The site on this target, a YlbF family regulator from Bacillota, poses a problem of mixed chemistry. Its helices carry nonpolar side chains among charged and amide groups, so a binder has to cover greasy surface without stranding polar groups away from water.

Target sequence: MMESQMKDALDNFVKEMKETEVCKRYYYQLGKIKKNPELFKKVNEYRQKNYEIQNTCQESELFEKMDAFEREYEKFRDNPIVDDFLRAELALCRMIQEINIFITDEIGFE

Starting design, a 75-residue minibinder with three helices: MLEFFKGLSSEAVKIILFLLADLFEKRKKKSGGDSPEELAKEMEDLVKEVAKVSGQDPQEFLNLFYAYNQVRYNQ

Here is the predicted structure of the unmutated complex.
């Protein structure tokens, strides 16, 4: 079980995180895209395929598979509802990454 | 470990899960652990289980996890 002082600090941090424009935009766009289940399903497929190519593809095939993947989803990404969500999602991921880099640097994890 | 995530807010779970994922990936690459395919599947299963025990939608968490990994590869 987490120490009570650590839990309080985490709760306060999350409270402040929720007030950022990045977090507010993410939840706003998430709400919008979820109202269109077919688009949300295709976003799910898009994200999963990218992950699979990046993590399971052999080095010699990576560029070819990424090129084909980008062509397959080019028109999908032109949809403004999709583009708005993907941009907000990426911004949230970058904020979380920055937080995690800061934590690992300050504590000394490597 | 999964019991740790019970009762946490969605945002707290996301931060902790992705931090742990970053640390575990670094450790497994350093030690020459599982194959890339096995590691990817293990991480997907972990994300789904954490979502379930924290009362979150597993597919929603997976999508964000996949997006987060996109940031890790290029930045």
């Amino acid at each position: 079980m987490m120490e009570s002082q650590m839990k309080d600090a985490l709760d306060n941090f999350v409270k402040e995180m929720k007030e950022t424009e990045v977090c507010k935009r993410y939840y706003y766009q998430l709400g919008k895209i979820k109202k269109n289940p077919e688009l949300f399903k295709k976003v799910n497929e898009y994200r999963q395929k990218n992950y699979e190519i990046q993590n399971t593809c052999q080095e010699s095939e990576l560029f070819e598979k990424m090129d084909a993947f980008e062509r397959e989803y080019e028109k999908f990404r032109d949809n403004p509802i999709v583009d708005d969500f993907l941009r907000a999602e990426l911004a949230l991921c970058r904020m979380i990454q920055e937080i995690n880099i800061f934590i690992t640097d300050e504590i000394g994890f490597e | 470990m999964l019991e740790f995530f019970k009762g946490l807010s969605s945002e707290a779970v996301k931060i902790i899960l992705f931090l742990l994922a970053d640390l575990f990936e670094k450790r497994k690459k350093k030690s020459g652990g599982d194959s890339p395919e096995e590691l990817a599947k293990e991480m997907e299963d972990l994300v789904k289980e954490v979502a379930k025990v924290s009362g979150q939608d597993p597919q929603e968490f997976l999508n964000l996890f996949y997006a987060y990994n996109q940031v890790r590869y290029n930045q």

Nothing here is measured: the structures and all effects on binding are a model's predictions. Each variant is made from the best design so far, called the baseline, and its changes carry forward only if it improves on that design.

## Variant 1: E11Q

Q: Glu11, in the binder's first helix, lies against target Val14, forms a salt bridge with Lys18 and hydrogen-bonds to Tyr27. True or false: E11Q is predicted to bind better than the baseline.

A: False, the two are predicted to tie. Gln11 still touches target Val14 and Lys18 but loses both polar links, while binder Ser9 gains a hydrogen bond to target Asp11. The charge appears dispensable.

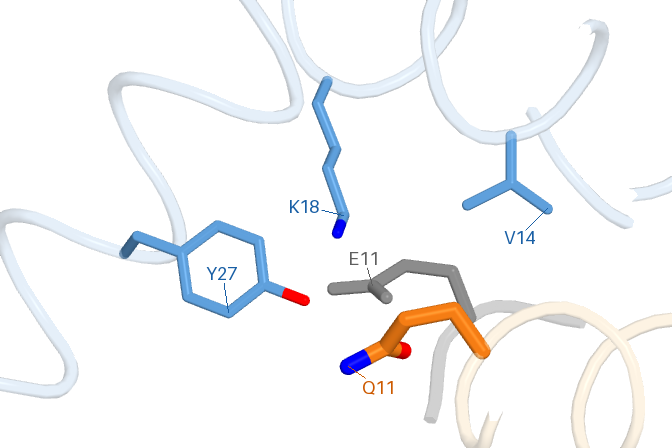
E11Q beside target Val14, Lys18 and Tyr27, with the old side chain gray, the new one orange and target residues blue. Only one of the repeated predictions is pictured each time, with dashes for its possible hydrogen bonds; the discussion ignores those that don't recur across predictions.

## Variant 2: N63D/Y66F

Q: In the binder's third helix, Asn63 hydrogen-bonds to target Asn44, and Tyr66 rests on target Arg47, Gln48 and Tyr51. Does N63D/Y66F disrupt association?

A: No, predicted association is essentially unaffected. Asp63 touches target Asn44 without the hydrogen bond, and Phe66 keeps the tyrosine's partners, suggesting that the ring matters more than its hydroxyl.

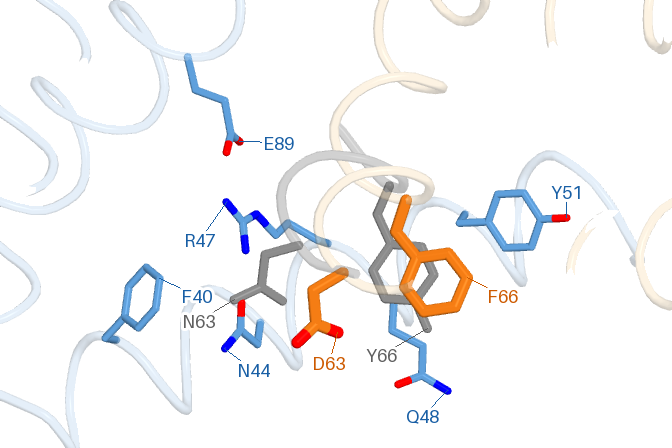
N63D/Y66F with target Asn44, Arg47, Gln48 and Tyr51.

## Variant 3: F4Y/E60R

Q: Binder Phe4, in a loop, touches target Met2, and Glu60, in the third helix, pairs with target Lys34. How would F4Y/E60R change engagement?

A: It leaves modelled engagement about the same. Neither new side chain holds a steady contact, so neither original interaction seems essential.

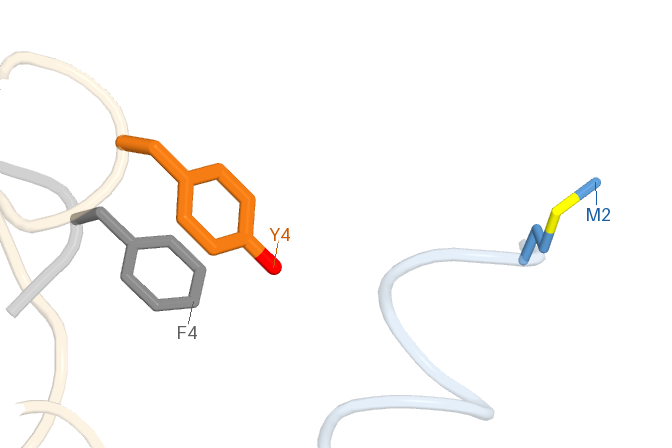
F4Y with target Met2.

## Variant 4: Q70N

Q: Gln70, in the binder's third helix, hydrogen-bonds to target Arg47. True or false: shortening it with Q70N would improve predicted binding.

A: False, the two come out level. Asn70 bonds to the target backbone at Arg47 and Tyr51 and touches Asn50. Losses elsewhere, including binder Ile15 against target Phe13, may offset these gains.

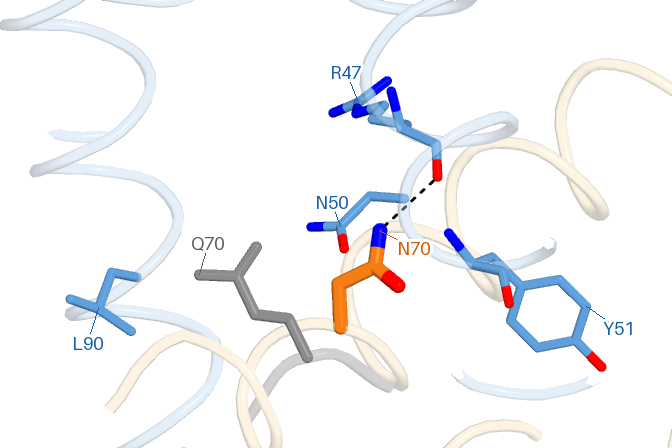
Q70N with target Arg47, Asn50, Tyr51 and Leu90.

## Variant 5: Y68Q

Q: Tyr68, in the binder's third helix, covers target Cys93, Ile96 and Gln97. Does Y68Q disrupt association?

A: Yes, association is predicted to suffer. Gln68 only grazes target Cys93 and Gln97. A slim polar side chain probably cannot replace a broad ring on this partly nonpolar patch.

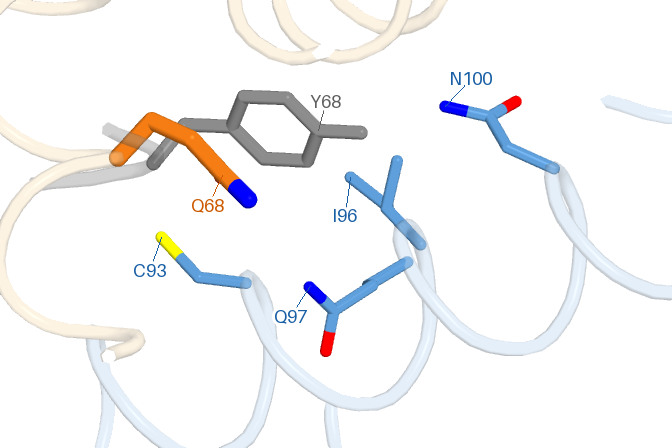
Y68Q with target Cys93, Ile96 and Gln97.

## Variant 6: S9I/F18Q

Q: Binder Ser9, in a loop, brushes target Val14, while Phe18, in the first helix, meets target Ile96. How would S9I/F18Q change engagement?

A: Computed engagement is about unchanged. Ile9 finds no lasting partner, and Gln18 lies against target Gln97 and Asn100. Several first-helix contacts disappear, perhaps balanced by new ones from binder Phe24 and Lys28 to target Asn55.

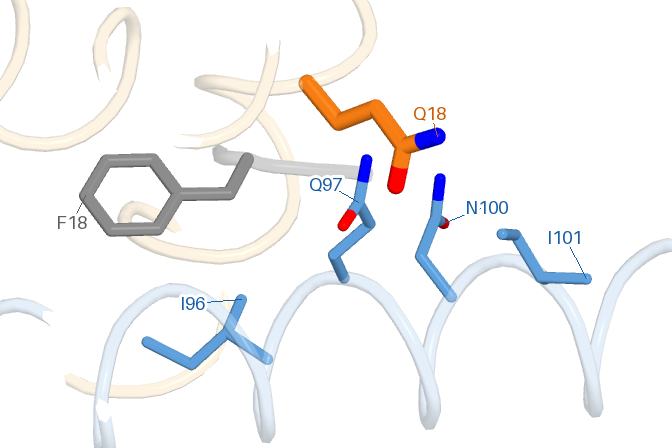
F18Q with target Ile96, Gln97 and Asn100.

## Variant 7: A12K

Q: Ala12, in the binder's first helix, sits against target Leu10. True or false: A12K is expected to outperform the baseline in binding.

A: False, a tie is expected. Lys12 keeps that contact and adds a salt bridge to target Asp11. Such a pair may gain little because both charges already interact well with water.

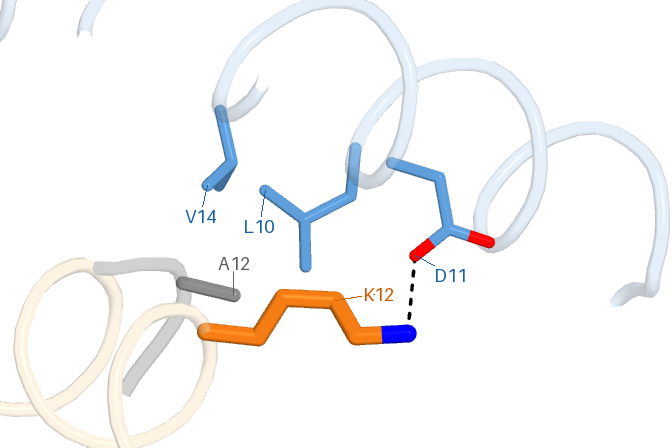
A12K with target Leu10, Asp11 and Val14.

## Variant 8: F18V/Q70L

Q: Binder Phe18 touches target Ile96, and binder Gln70 hydrogen-bonds to target Arg47. Does F18V/Q70L, which makes both aliphatic, disrupt association?

A: Yes, the model predicts poorer association. It cannot place the binder reliably, so no contacts explain the loss, and neither change can be singled out.

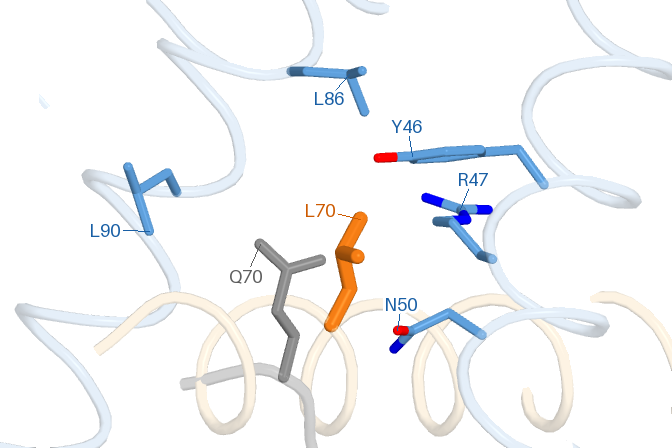
Q70L with target Tyr46, Arg47, Asn50 and Leu90.

## Variant 9: Q70F

Q: Binder Gln70 offers target Arg47 a hydrogen bond that a phenyl ring cannot supply. How would Q70F change engagement?

A: It strengthens predicted engagement and becomes the baseline. Phe70 settles against target Leu90, while binder Glu60 gains contact with target Leu30, and binder Leu64 with target Cys93. Covering a leucine with a ring seems worth more than the lost bond.

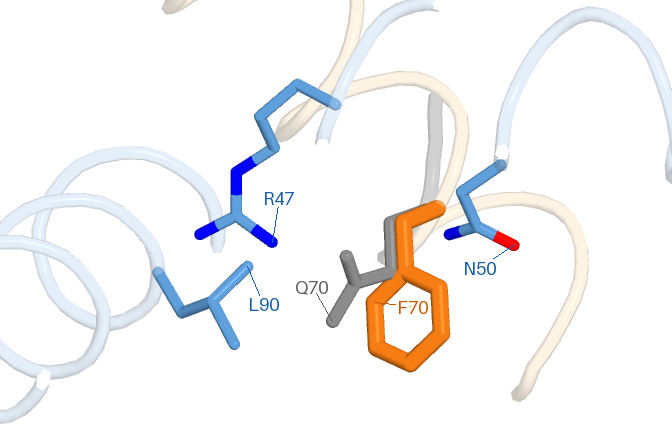
Q70F with target Arg47, Asn50 and Leu90.

## Variant 10: Y66N/Y68M

Q: Binder Tyr66 lies on target Arg47, Gln48 and Tyr51, and binder Tyr68 on target Cys93, Ile96 and Gln97. True or false: Y66N/Y68M would beat the baseline in predicted binding.

A: False, it is predicted to underperform. Asn66 hydrogen-bonds to target Asn44 but leaves Tyr51, which also loses its packing with binder Phe65. Met68 keeps target Cys93 and Ile96 but not Gln97. Losing either ring could be responsible.

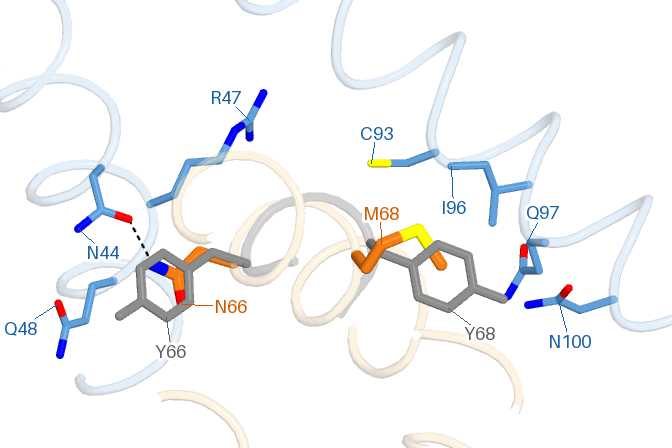
Y66N/Y68M with target Asn44, Arg47, Gln48, Cys93 and Ile96.

## Variant 11: E11Q/L64E

Q: Binder Glu11 contacts target Val14, Met17, Lys18 and Tyr27. Leu64, in the binder's third helix, nestles among target Tyr26, Glu89, Leu92 and Cys93. Does E11Q/L64E disrupt association?

A: Yes, predicted association is severely disrupted. Gln11 retains target Val14 and Tyr27, but Glu64 merely skims Tyr26. Since E11Q alone is neutral on the earlier baseline, the likely cause is L64E, which brings a negative charge to a largely nonpolar pocket beside target Glu89.

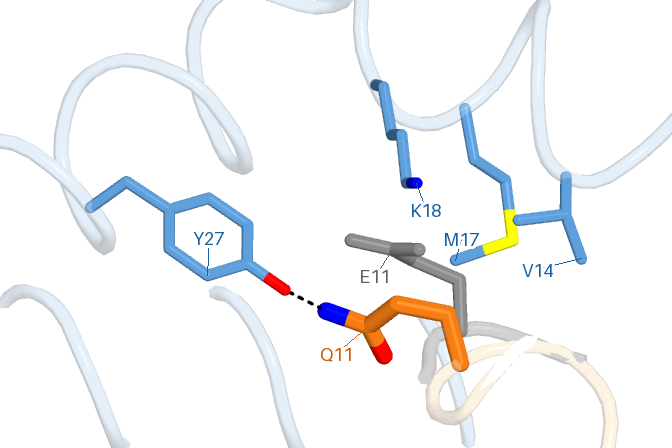
E11Q with target Val14, Met17, Lys18 and Tyr27.

## Variant 12: L64H

Q: Besides filling that pocket, binder Leu64 makes a backbone hydrogen bond with target Glu89. How would L64H change engagement?

A: It weakens modelled engagement. His64 scarcely reaches target Tyr26, and the binder's first helix loses contacts with target Tyr27 and Ile96. A flat, polar ring apparently fits less well than leucine.

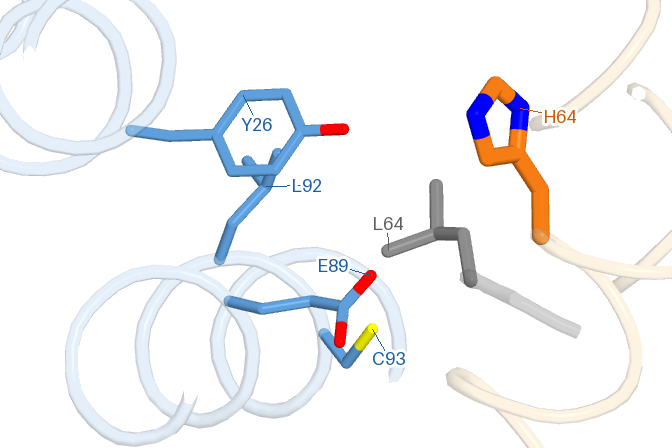
L64H with target Tyr26, Glu89, Leu92 and Cys93.

## Variant 13: Y66V

Q: Binder Tyr66 spans target Arg47, Gln48 and Tyr51. True or false: Y66V is computed to bind better than the baseline.

A: False, it is computed to bind less well. Val66 touches target Arg47, Asn50 and Tyr51, but binder Phe65 loses target Tyr51 and binder Tyr73 loses its bond to target Asn55. With phenylalanine tolerated, this suggests that a ring here supports neighbouring contacts.

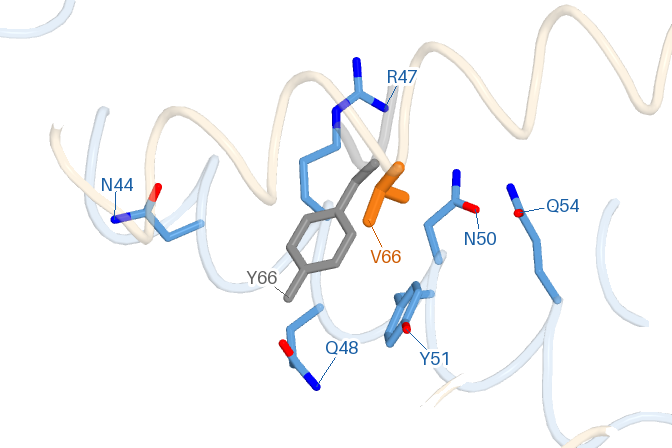
Y66V with target Arg47, Gln48, Asn50 and Tyr51.

## Variant 14: N69I

Q: Asn69, in the binder's third helix, leans on target Tyr51. Does N69I disrupt association?

A: Yes, in the model it does. Ile69 still touches target Tyr51, and contacts elsewhere show both gains and a loss, so they offer no clear explanation.

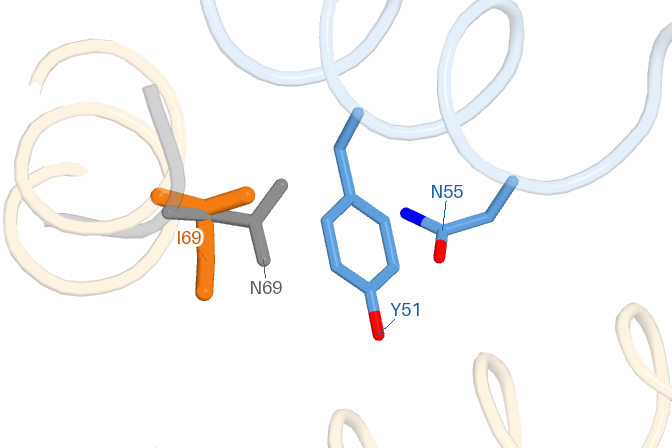
N69I with target Tyr51 and Asn55.

## Variant 15: Y73F

Q: Tyr73, late in the binder's third helix, hydrogen-bonds to target Asn55. How would removing its hydroxyl with Y73F change engagement?

A: It weakens predicted engagement. Phe73 rests against target Gln54 and makes no bond to Asn55, which suggests that the polar tip is the useful part of this tyrosine.

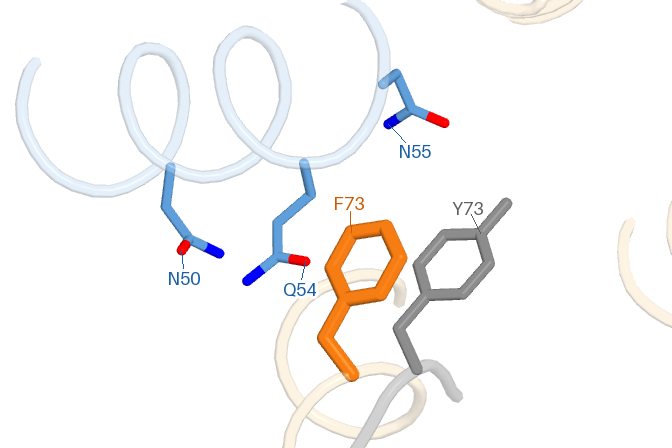
Y73F with target Asn50, Gln54 and Asn55.

## Variant 16: L64R

Q: Binder Leu64 touches the target's acidic Glu89 as well as Tyr26, Leu92 and Cys93. True or false: the positive charge of L64R would improve predicted binding.

A: False, predicted binding falls. Arg64 forms a salt bridge with target Glu89 and a hydrogen bond to Asn44, but gives up the leucine's packing. The polar links apparently cannot repay that loss.

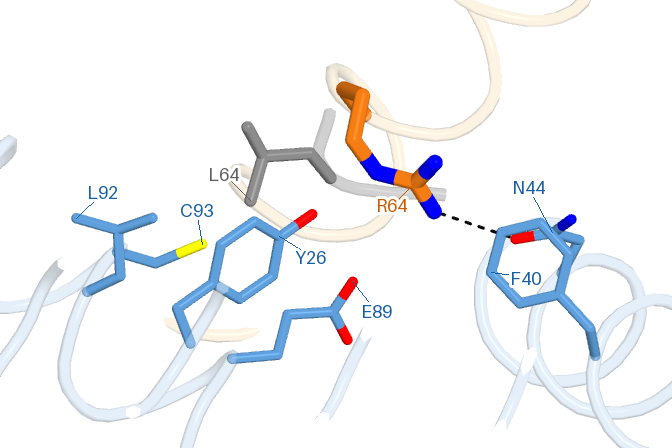
L64R with target Tyr26, Asn44, Glu89, Leu92 and Cys93.

## Variant 17: Y73K

Q: Binder Tyr73 reaches target Asn55 with a hydrogen bond. Does Y73K, which trades the ring for a flexible, charged chain, disrupt association?

A: No, predicted association is promoted, and Y73K joins Q70F in the baseline. Lys73 also bonds to target Asn55. Together with Y73F, this points to a need for a hydrogen-bonding tip, though the contacts do not show why lysine beats tyrosine.

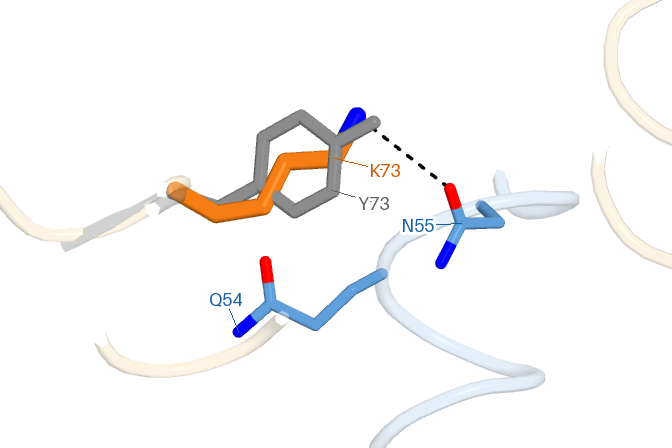
Y73K with target Gln54 and Asn55.

## Variant 18: S9P/I15V

Q: Binder Ser9 lightly touches target Val14, and Ile15, in the first helix, sits on target Phe13 and Met17. How would S9P/I15V change engagement?

A: It greatly strengthens predicted engagement, and both changes are kept. Pro9 presses against target Val14. Val15 retains target Phe13 and Met17, adds Ile96 and makes a backbone hydrogen bond with Asn100. Proline may stiffen the loop while the smaller valine lets the helix settle closer, but neither change is tested alone.

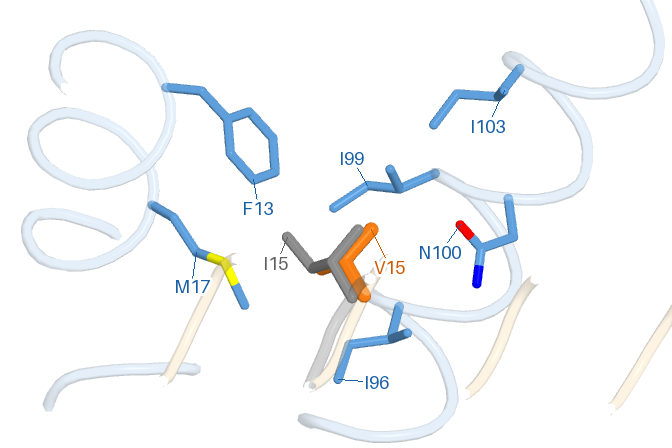
I15V with target Phe13, Met17, Ile96 and Asn100.

## Variant 19: F65Y/A67T

Q: In the binder's third helix, Phe65 touches target Tyr51, and Ala67 touches target Arg47 and Glu89. True or false: adding hydroxyls with F65Y/A67T would improve predicted binding.

A: False, the prediction is a tie, and the baseline stands. Both new residues hydrogen-bond to those partners, and Thr67 also reaches target Leu90 and Cys93, although binder Val71 loses the latter. The new bonds may only replace ones made with water.

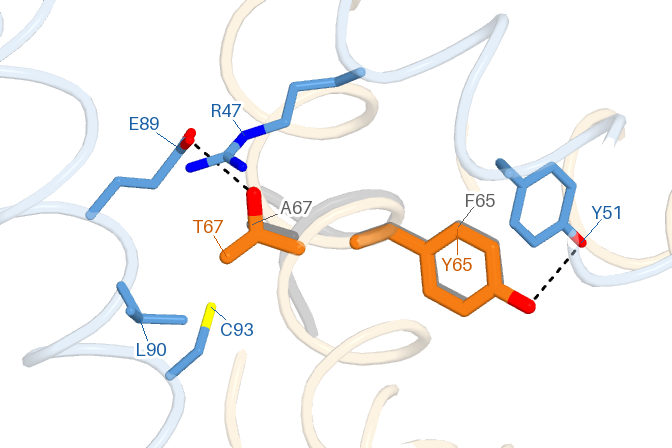
F65Y/A67T with target Arg47, Tyr51, Glu89, Leu90 and Cys93.

## What the predictions favor

The best design carries S9P/I15V/Q70F/Y73K and is predicted to bind far better than the start, with a confidently modelled interface.

Final sequence: MLEFFKGLPSEAVKVILFLLADLFEKRKKKSGGDSPEELAKEMEDLVKEVAKVSGQDPQEFLNLFYAYNFVRKNQ

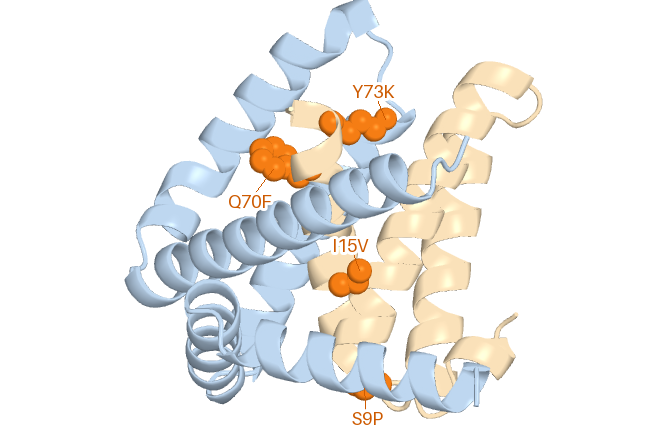
The final complex, with the target pale blue, the binder pale orange and the side chains that differ from the start as orange spheres.

The predictions favor a binder anchored by its third helix. They prefer leucine at position 64, among target Tyr26, Leu92 and Cys93, and aromatic rings at 66 against target Arg47 and Tyr51, at 68 over target Cys93 and Ile96, and at 70 on target Leu90. Position 73 does best with a hydrogen-bond donor for target Asn55, especially lysine, and position 69 prefers asparagine to isoleucine. Near the binder's N-terminus, Pro9 and Val15 are favored as a pair against target Phe13, Val14 and Met17.

The changes to avoid, by these predictions, are polar or charged residues at binder position 64, loss of the rings at 66 and 68, and a nonpolar tip at 73. Extra polar links from positions 12, 65 and 67 bring no clear predicted gain, so keeping the target's nonpolar patches snugly covered comes first.